Designing a minibinder against a bacterial GIY-YIG nuclease

A tryptophan in a loop is the landmark of this site on a bacterial GIY-YIG nuclease family protein. On one side of it lies a helix bearing leucine, arginine and glutamate, and on the other a helix bearing isoleucine, tyrosine and asparagines. All structures and binding outcomes here come from computation, and none has been measured.

Target sequence: MEEIDNLFKSSKFLEGNCSGIYFLFDGNELVYIGKGWNCLLRIAEHTRKDSDKKFTSWNYISINDINEYNRIEKELIKKHNPKYNKTHNNQKDTIQ

Starting binder, 88 residues: SKFEEADDEFSDIMEALQNSKDIKEFKAAANKGLAFMEKYGGDKKLIKEFKEEVKSLKSNKDIKDFMKKLEKELKGFTFYVLLQLLLQ

A model of the two together, with the target as the first chain:
Amino acid sequence: MEEIDNLFKSSKFLEGNCSGIYFLFDGNELVYIGKGWNCLLRIAEHTRKDSDKKFTSWNYISINDINEYNRIEKELIKKHNPKYNKTHNNQKDTIQ
Amino acid sequence: SKFEEADDEFSDIMEALQNSKDIKEFKAAANKGLAFMEKYGGDKKLIKEFKEEVKSLKSNKDIKDFMKKLEKELKGFTFYVLLQLLLQ
Repeated sequence: MEEIDNLFKSSKFLEGNCSGIYFLFDGNELVYIGKGWNCLLRIAEHTRKDSDKKFTSWNYISINDINEYNRIEKELIKKHNPKYNKTHNNQKDTIQ
Repeated sequence: SKFEEADDEFSDIMEALQNSKDIKEFKAAANKGLAFMEKYGGDKKLIKEFKEEVKSLKSNKDIKDFMKKLEKELKGFTFYVLLQLLLQ
């Protein structure tokens, strides 16, 4: 693990940009839209056993501008109203 | 979760950096980024060097070059932090 920790600290592999907006699908149904600086890690967190979201596939789009991805996320959630975003709309980042 | 807390804090710092309107706001946002690195166990020597560079910034043209350097370090460090939290 020490060798692997040293490799991660070099941070060279993070020059690929995965910030932006990600999507979770259950079959053909879009069930969640989220955002993050590391969409792949956010998607991976949703696969943890304690996640309350069921999905079978995912995708993401890269967006570098914070104001742009905040705006686009809000527009997409409003347009598609995915079922898991109803819980997200009730729960801001103020708890836990 | 600790993962979500770290990701949200990092996102707020990046937003503050990108939306800073003057050198004073930029320095405040940059120092928040350096405090984040310190909070999550970043290299103290590197953080000290960045703090000194922030103090020495005087012009808007120097800010653009420093911002690229700082954002690259913050992104790399934060990826490591988030991955460690995810793997716990």

The binder meets the site with its first and fourth helices, whose Phe10 and Lys75 both rest on that tryptophan, the target's Trp37. The first helix runs from the target's Arg42 and Glu45 to its Ile66 and Asn67, while the fourth covers its Leu41 and reaches Arg48. Each round mutates the template, meaning the best binder so far, and is compared with it.

Round 1 combines F3V, E15M, G33A and L86F, and the modelled interface improves. At the end of the fourth helix, Phe86 keeps the leucine's contacts with the target's Ala44, Glu45 and Arg48 and adds Leu41. In the first helix, Val3 retains only target Glu45, giving up Leu41 and Arg42, and Met15 rests on target Asn70 where the glutamate touched Ile66. Binder Asp7 gains a hydrogen bond to the Trp37 backbone. Ala33, in the second helix, makes no lasting contact. The credit cannot be divided, and all four mutations enter the template.

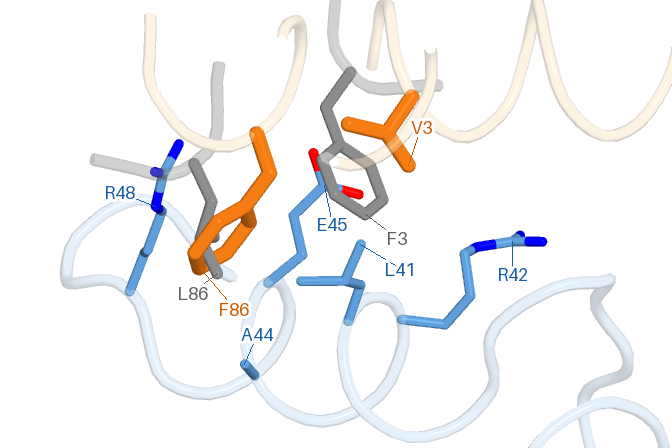
L86F and F3V beside target Leu41, Arg42, Ala44, Glu45 and Arg48, with old side chains gray, new ones orange and target residues blue. Throughout, dashed lines are the polar contacts of just the one model drawn; the text counts only contacts that most of the models share.

Round 2 tries F10W, K72Y, K75N and F86Y, which together are expected to hurt badly. The model cannot place this variant with confidence. Binder Phe10 and Lys75 both lay against target Trp37, so enlarging one and shortening the other may spoil that fit, though the hydroxyl added at 86 could also matter. Lys72 had no persistent contact.

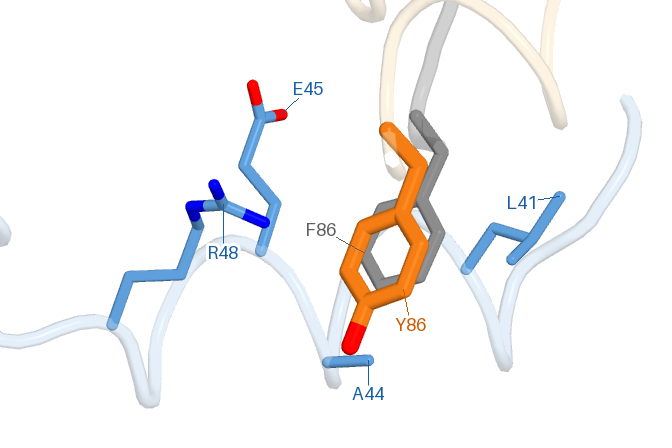
F86Y with target Leu41, Ala44, Glu45 and Arg48.

Round 3 makes F79E alone and scores far above the template. This fourth-helix phenylalanine lay against the target's Leu14, Glu15 and Asn38, whereas the glutamate hydrogen-bonds to Asn38 and packs against it. Although binder Leu82 and Leu83 lose some packing, a polar partner appears to suit this loop much better than a hydrophobic ring. Glu79 is carried forward.

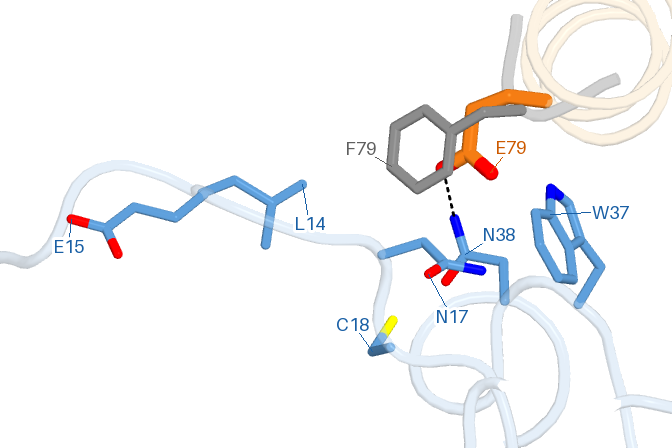
F79E with target Leu14, Glu15, Trp37 and Asn38.

In round 4, D8V is expected to reduce affinity. Asp8, in the first helix, only grazes target Lys35, and valine finds no steady partner. Farther along, binder Met15 and Asn19 lose their hold on the target's Asn67. Even a loosely placed negative charge near the lysine may help position this helix.

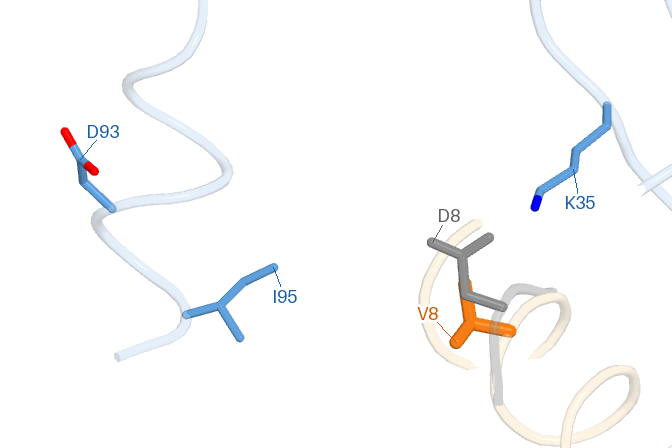
D8V near target Lys35, Asp93 and Ile95.

With F10N and S11L in round 5, the modelled interface deteriorates sharply. Binder Phe10 spanned the target's Trp37 and Ile66, but asparagine hardly reaches Trp37. Leu11 settles against target Gly36, Trp37 and Tyr69 at the cost of the serine's hydrogen bond to Asn70. The new packing seemingly cannot repay the lost ring and polar contact.

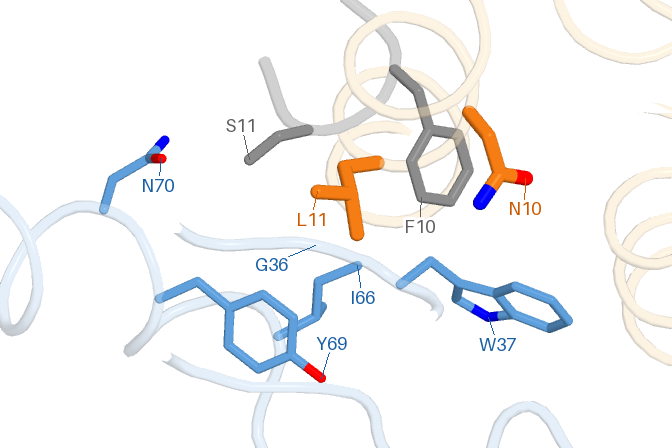
S11L and F10N among target Gly36, Trp37, Ile66, Tyr69 and Asn70.

Round 6 pairs E4Q with D7R, giving what is expected to be a much weaker binder. No reliable pose emerges. Both binder acids formed salt bridges with target Arg42, and Asp7 also bonded to the Trp37 backbone. Neutralizing one and reversing the other probably turns attraction into repulsion.

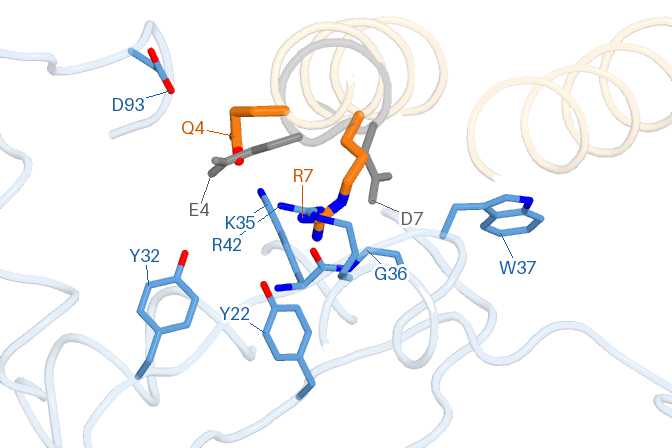
D7R and E4Q overlaid on the template's pose, near target Lys35, Trp37 and Arg42.

Round 7 brings M14I, N19A, E79P and L83V, and scores far below the template. Its docking is uncertain. Binder Met14 packed against target Ile66, Asn19 bonded to Asn67, and Leu83 just brushed Leu41. Proline at 79 cannot make the glutamate's bond to target Asn38 and may distort the fourth helix, making it a plausible but unproven cause.

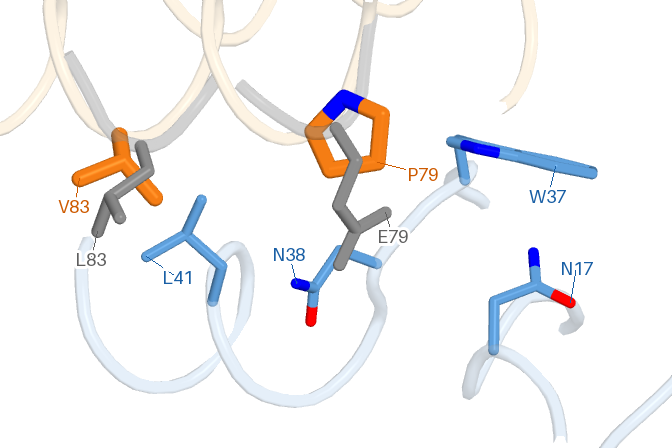
E79P and L83V overlaid on the template's pose, near target Trp37, Asn38 and Leu41.

The mutations of round 8, Q18S, K75I, L82M and F86A, are expected to hurt. Ser18 preserves the hydrogen bond to target Asn67, and Met82 gains packing on Leu41. However, Ile75 touches target Trp37 without the lysine's backbone hydrogen bond, and Ala86 no longer covers Ala44, Glu45 or Arg48, although its backbone still bonds to Arg48. Uncovering that target helix may be part of the cost.

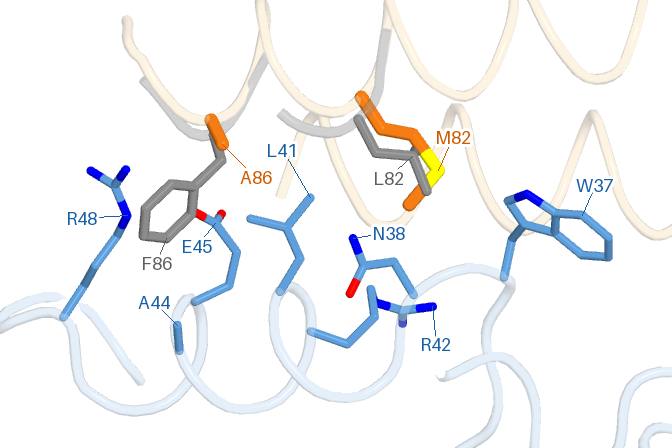
F86A and L82M with target Leu41, Ala44, Glu45 and Arg48.

Round 9 tests M15Q, and the modelled interface deteriorates. The binder's methionine lay across target Asn67 and Asn70, and glutamine hydrogen-bonds to both instead. Exposed amides already bond well to water, so this exchange may gain little while sacrificing nonpolar packing.

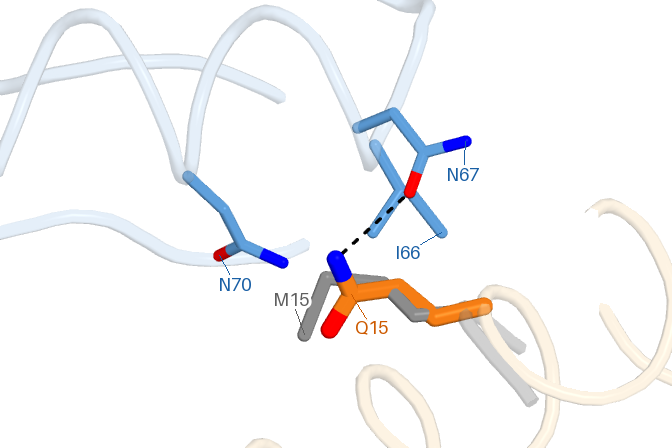
M15Q with target Ile66, Asn67 and Asn70.

In round 10, S11G, M15E, E79F and F86L are expected to reduce affinity greatly. The binder has no dependable placement. Three mutations restore starting residues, including the phenylalanine at 79 that fared much worse than glutamate. Glycine also removes the side chain that bonded to target Asn70 and may loosen the first helix.

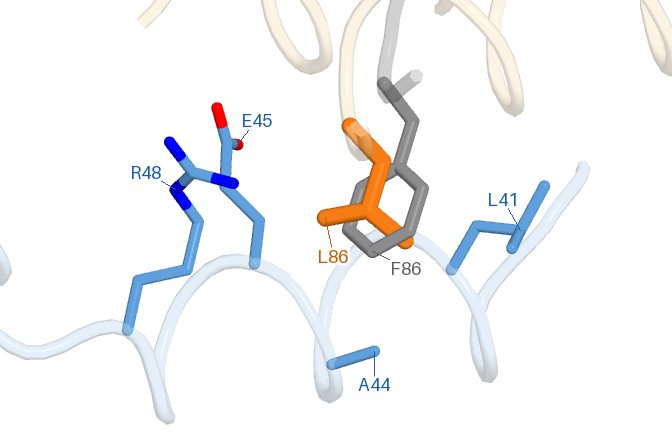
F86L with target Leu41, Ala44, Glu45 and Arg48.

Round 11 couples D8N with F10L and lands far below the template in score. Without a trustworthy pose, only the old contacts offer clues. Asparagine removes the charge near target Lys35, and leucine may be too small to span Trp37 and Ile66 as Phe10 does.

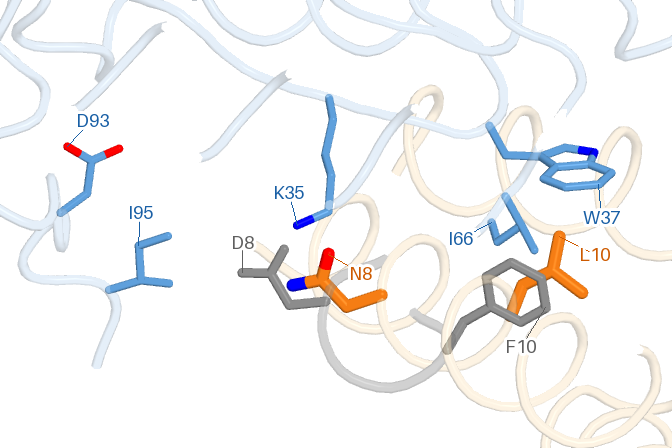
F10L and D8N near target Lys35, Trp37 and Ile66.

E4I and M15R, in round 12, are expected to make a far weaker binder. Ile4 still touches target Arg42 but cannot form a salt bridge, and binder Asp8 picks one up instead. Arg15 contacts target Ile66 and Asn67, leaving Asn70. Binder Phe10 loses Ile66, while Ser11 and Gln18 lose their hydrogen bonds, suggesting that the first helix has shifted.

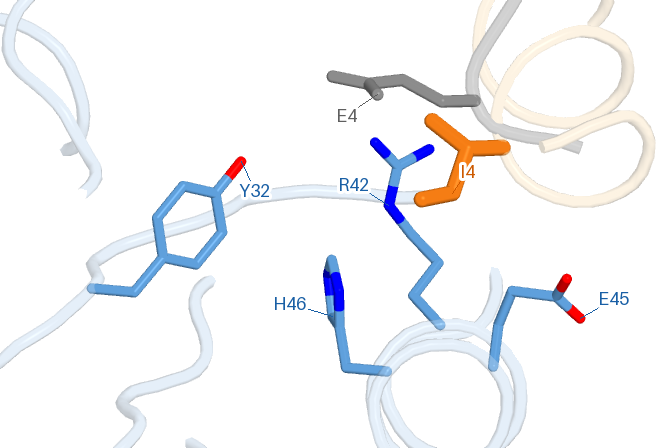
E4I with target Tyr32, Arg42, Glu45 and His46.

Round 13 makes S11D alone, which is expected to hurt. Like the serine, the binder's aspartate bonds to target Asn70, and it adds a hydrogen bond to Tyr69 and a salt bridge with Lys35. These richer contacts do not explain the decline, though stripping water from a charged group can be costly.

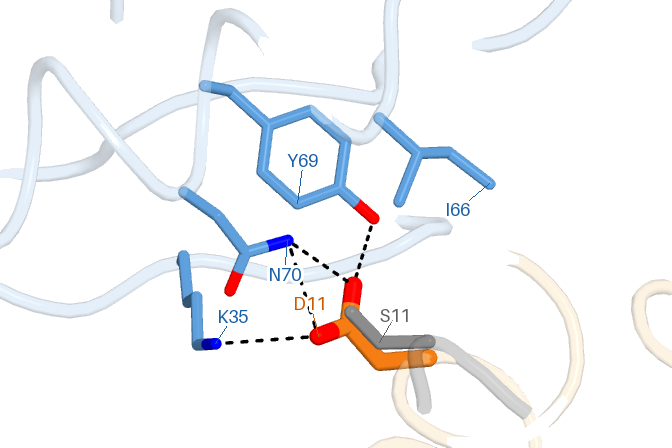
S11D with target Lys35, Ile66, Tyr69 and Asn70.

Round 14 introduces E4N, F10H, D12E and E79F, and the modelled interface deteriorates severely. The pose is unresolved. The binder gives up the charge facing target Arg42, puts a more polar ring beside Trp37 and Ile66, and loses the glutamate that bonded to Asn38. Any of these could contribute, while Asp12 had no regular target contact.

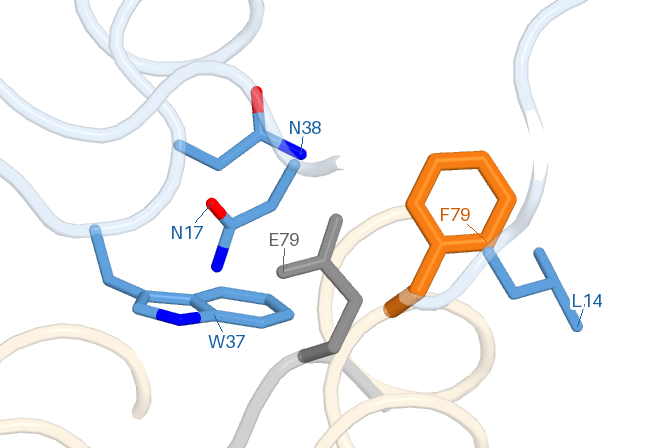
E79F with target Leu14, Asn17, Trp37 and Asn38.

In round 15, V3K scores far below the template. The binder's valine packed against target Glu45, which might seem a good partner for lysine, yet the model finds no convincing complex. Target Arg42 is also close, so a long, positive side chain may be repelled or disturb the neighboring salt bridges.

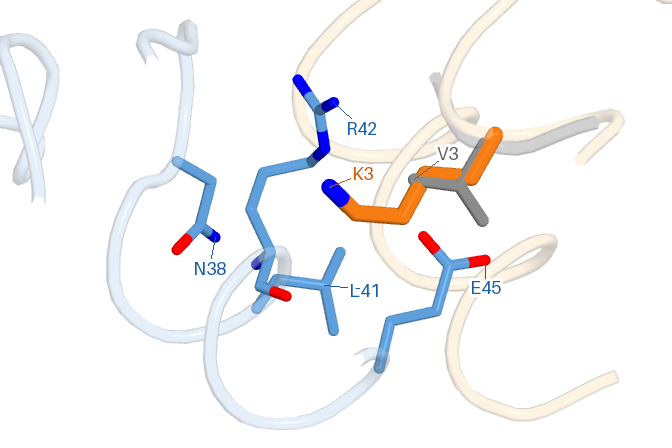
V3K overlaid on the template's pose, near target Leu41, Arg42 and Glu45.

Round 16 joins S11D with T78I, and the pair is expected to enhance affinity. Asp11 again engages the target's Lys35, Tyr69 and Asn70, and now also packs against Ile66 and Tyr69. Binder Asp8 gains a salt bridge with Lys35. In the fourth helix, Ile78 rests on target Trp37 as threonine did, Glu79 moves its hydrogen bond from Asn38 to Trp37, and Lys75 loses its backbone bond. Since S11D alone scored lower, T78I makes the difference, probably by offering the tryptophan a more hydrophobic surface. Ile78 is untested without Asp11, and both join the template.

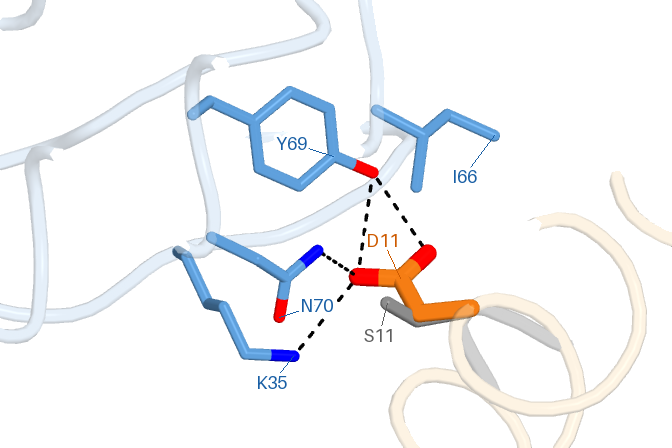
S11D beside target Lys35, Ile66, Tyr69 and Asn70.

With D11A and Q18R, round 17 is expected to be a much weaker binder. No pose can be trusted. Alanine cannot keep the aspartate's polar links to target Lys35, Tyr69 and Asn70, and arginine adds bulk and charge where Gln18 bonded to Asn67. Their effects cannot be separated.

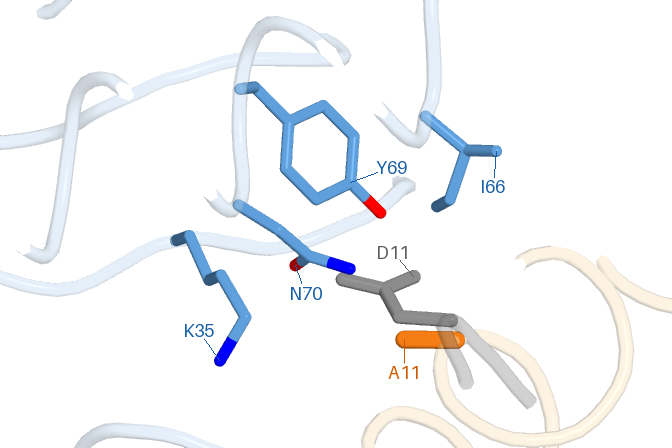
D11A with target Lys35, Ile66, Tyr69 and Asn70.

Round 18 applies D8E and G41V, and the modelled interface deteriorates markedly. Glu8 keeps the charge but loses the salt bridge to target Lys35, so length may matter too. Binder position 41 has no stable target contact either way, but valine could strain a loop that relies on glycine's flexibility.

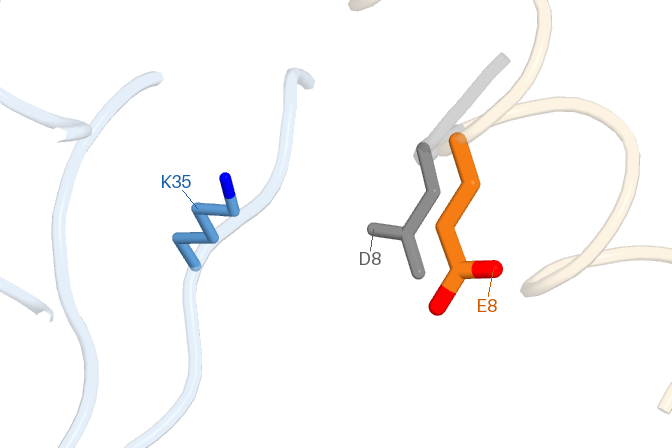
D8E with target Lys35.

Round 19 combines V3I, D11Q, E79I and L82I, which are expected to reduce affinity substantially. The model does not settle on a complex. Gln11 lacks the charge that paired with target Lys35, and Ile79 cannot reproduce the glutamate's hydrogen bond to Trp37. Those look more disruptive than the conservative swaps at binder Val3, beside Glu45, and Leu82, which hardly meets the target, but none is isolated.

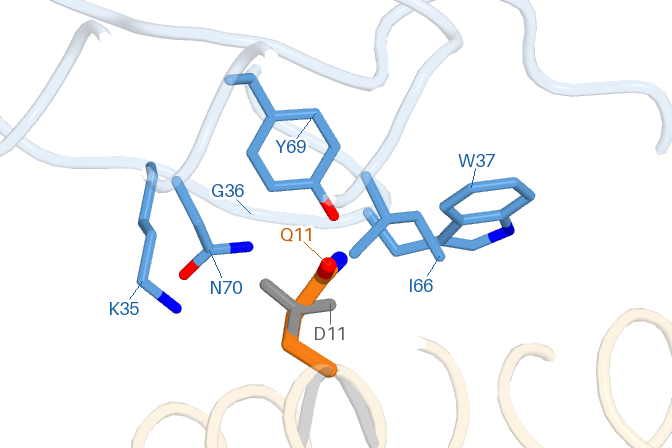
D11Q overlaid on the template's pose, near target Lys35, Trp37, Tyr69 and Asn70.

The best design overall is that of round 16, carrying F3V, S11D, E15M, G33A, T78I, F79E and L86F. It scores far above the starting binder, and its interface is predicted with confidence.

Final binder: SKVEEADDEFDDIMMALQNSKDIKEFKAAANKALAFMEKYGGDKKLIKEFKEEVKSLKSNKDIKDFMKKLEKELKGFIEYVLLQLFLQ

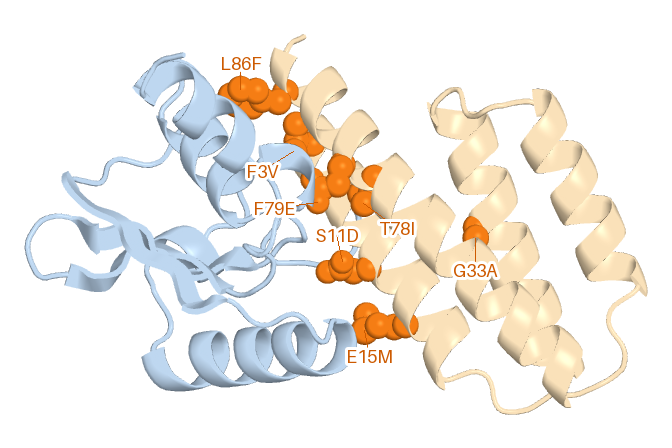
The final complex, with the target pale blue, the binder pale orange and side chains that differ from the start as orange spheres.

The predictions favor a binder that surrounds the target's Trp37 with Phe10, Lys75 and hydrophobic Ile78, and offers that loop a polar glutamate at 79, the clearest single gain. They also favor an acidic face on the first helix, with Glu4 and Asp7 toward target Arg42 and Asp8 toward Lys35. Asp11 belongs to that face, but is supported only alongside Ile78. At the ends of the site, the preferred design lays Met15 across target Ile66, Asn67 and Asn70, bonds Gln18 and Asn19 to Asn67, keeps a small Val3 by Glu45, and covers the Leu41 to Arg48 stretch with Phe86.

Single mutations argue against lysine at binder position 3, valine at 8, glutamine at 15 and phenylalanine at 79. Grouped mutations, with less certainty, warn against replacing Phe10, shrinking Phe86 or removing the acids that face Arg42. Extra hydrogen bonds alone are a poor guide here, since the variants that added them at 11 and 15 with no other mutation are both predicted to bind more weakly.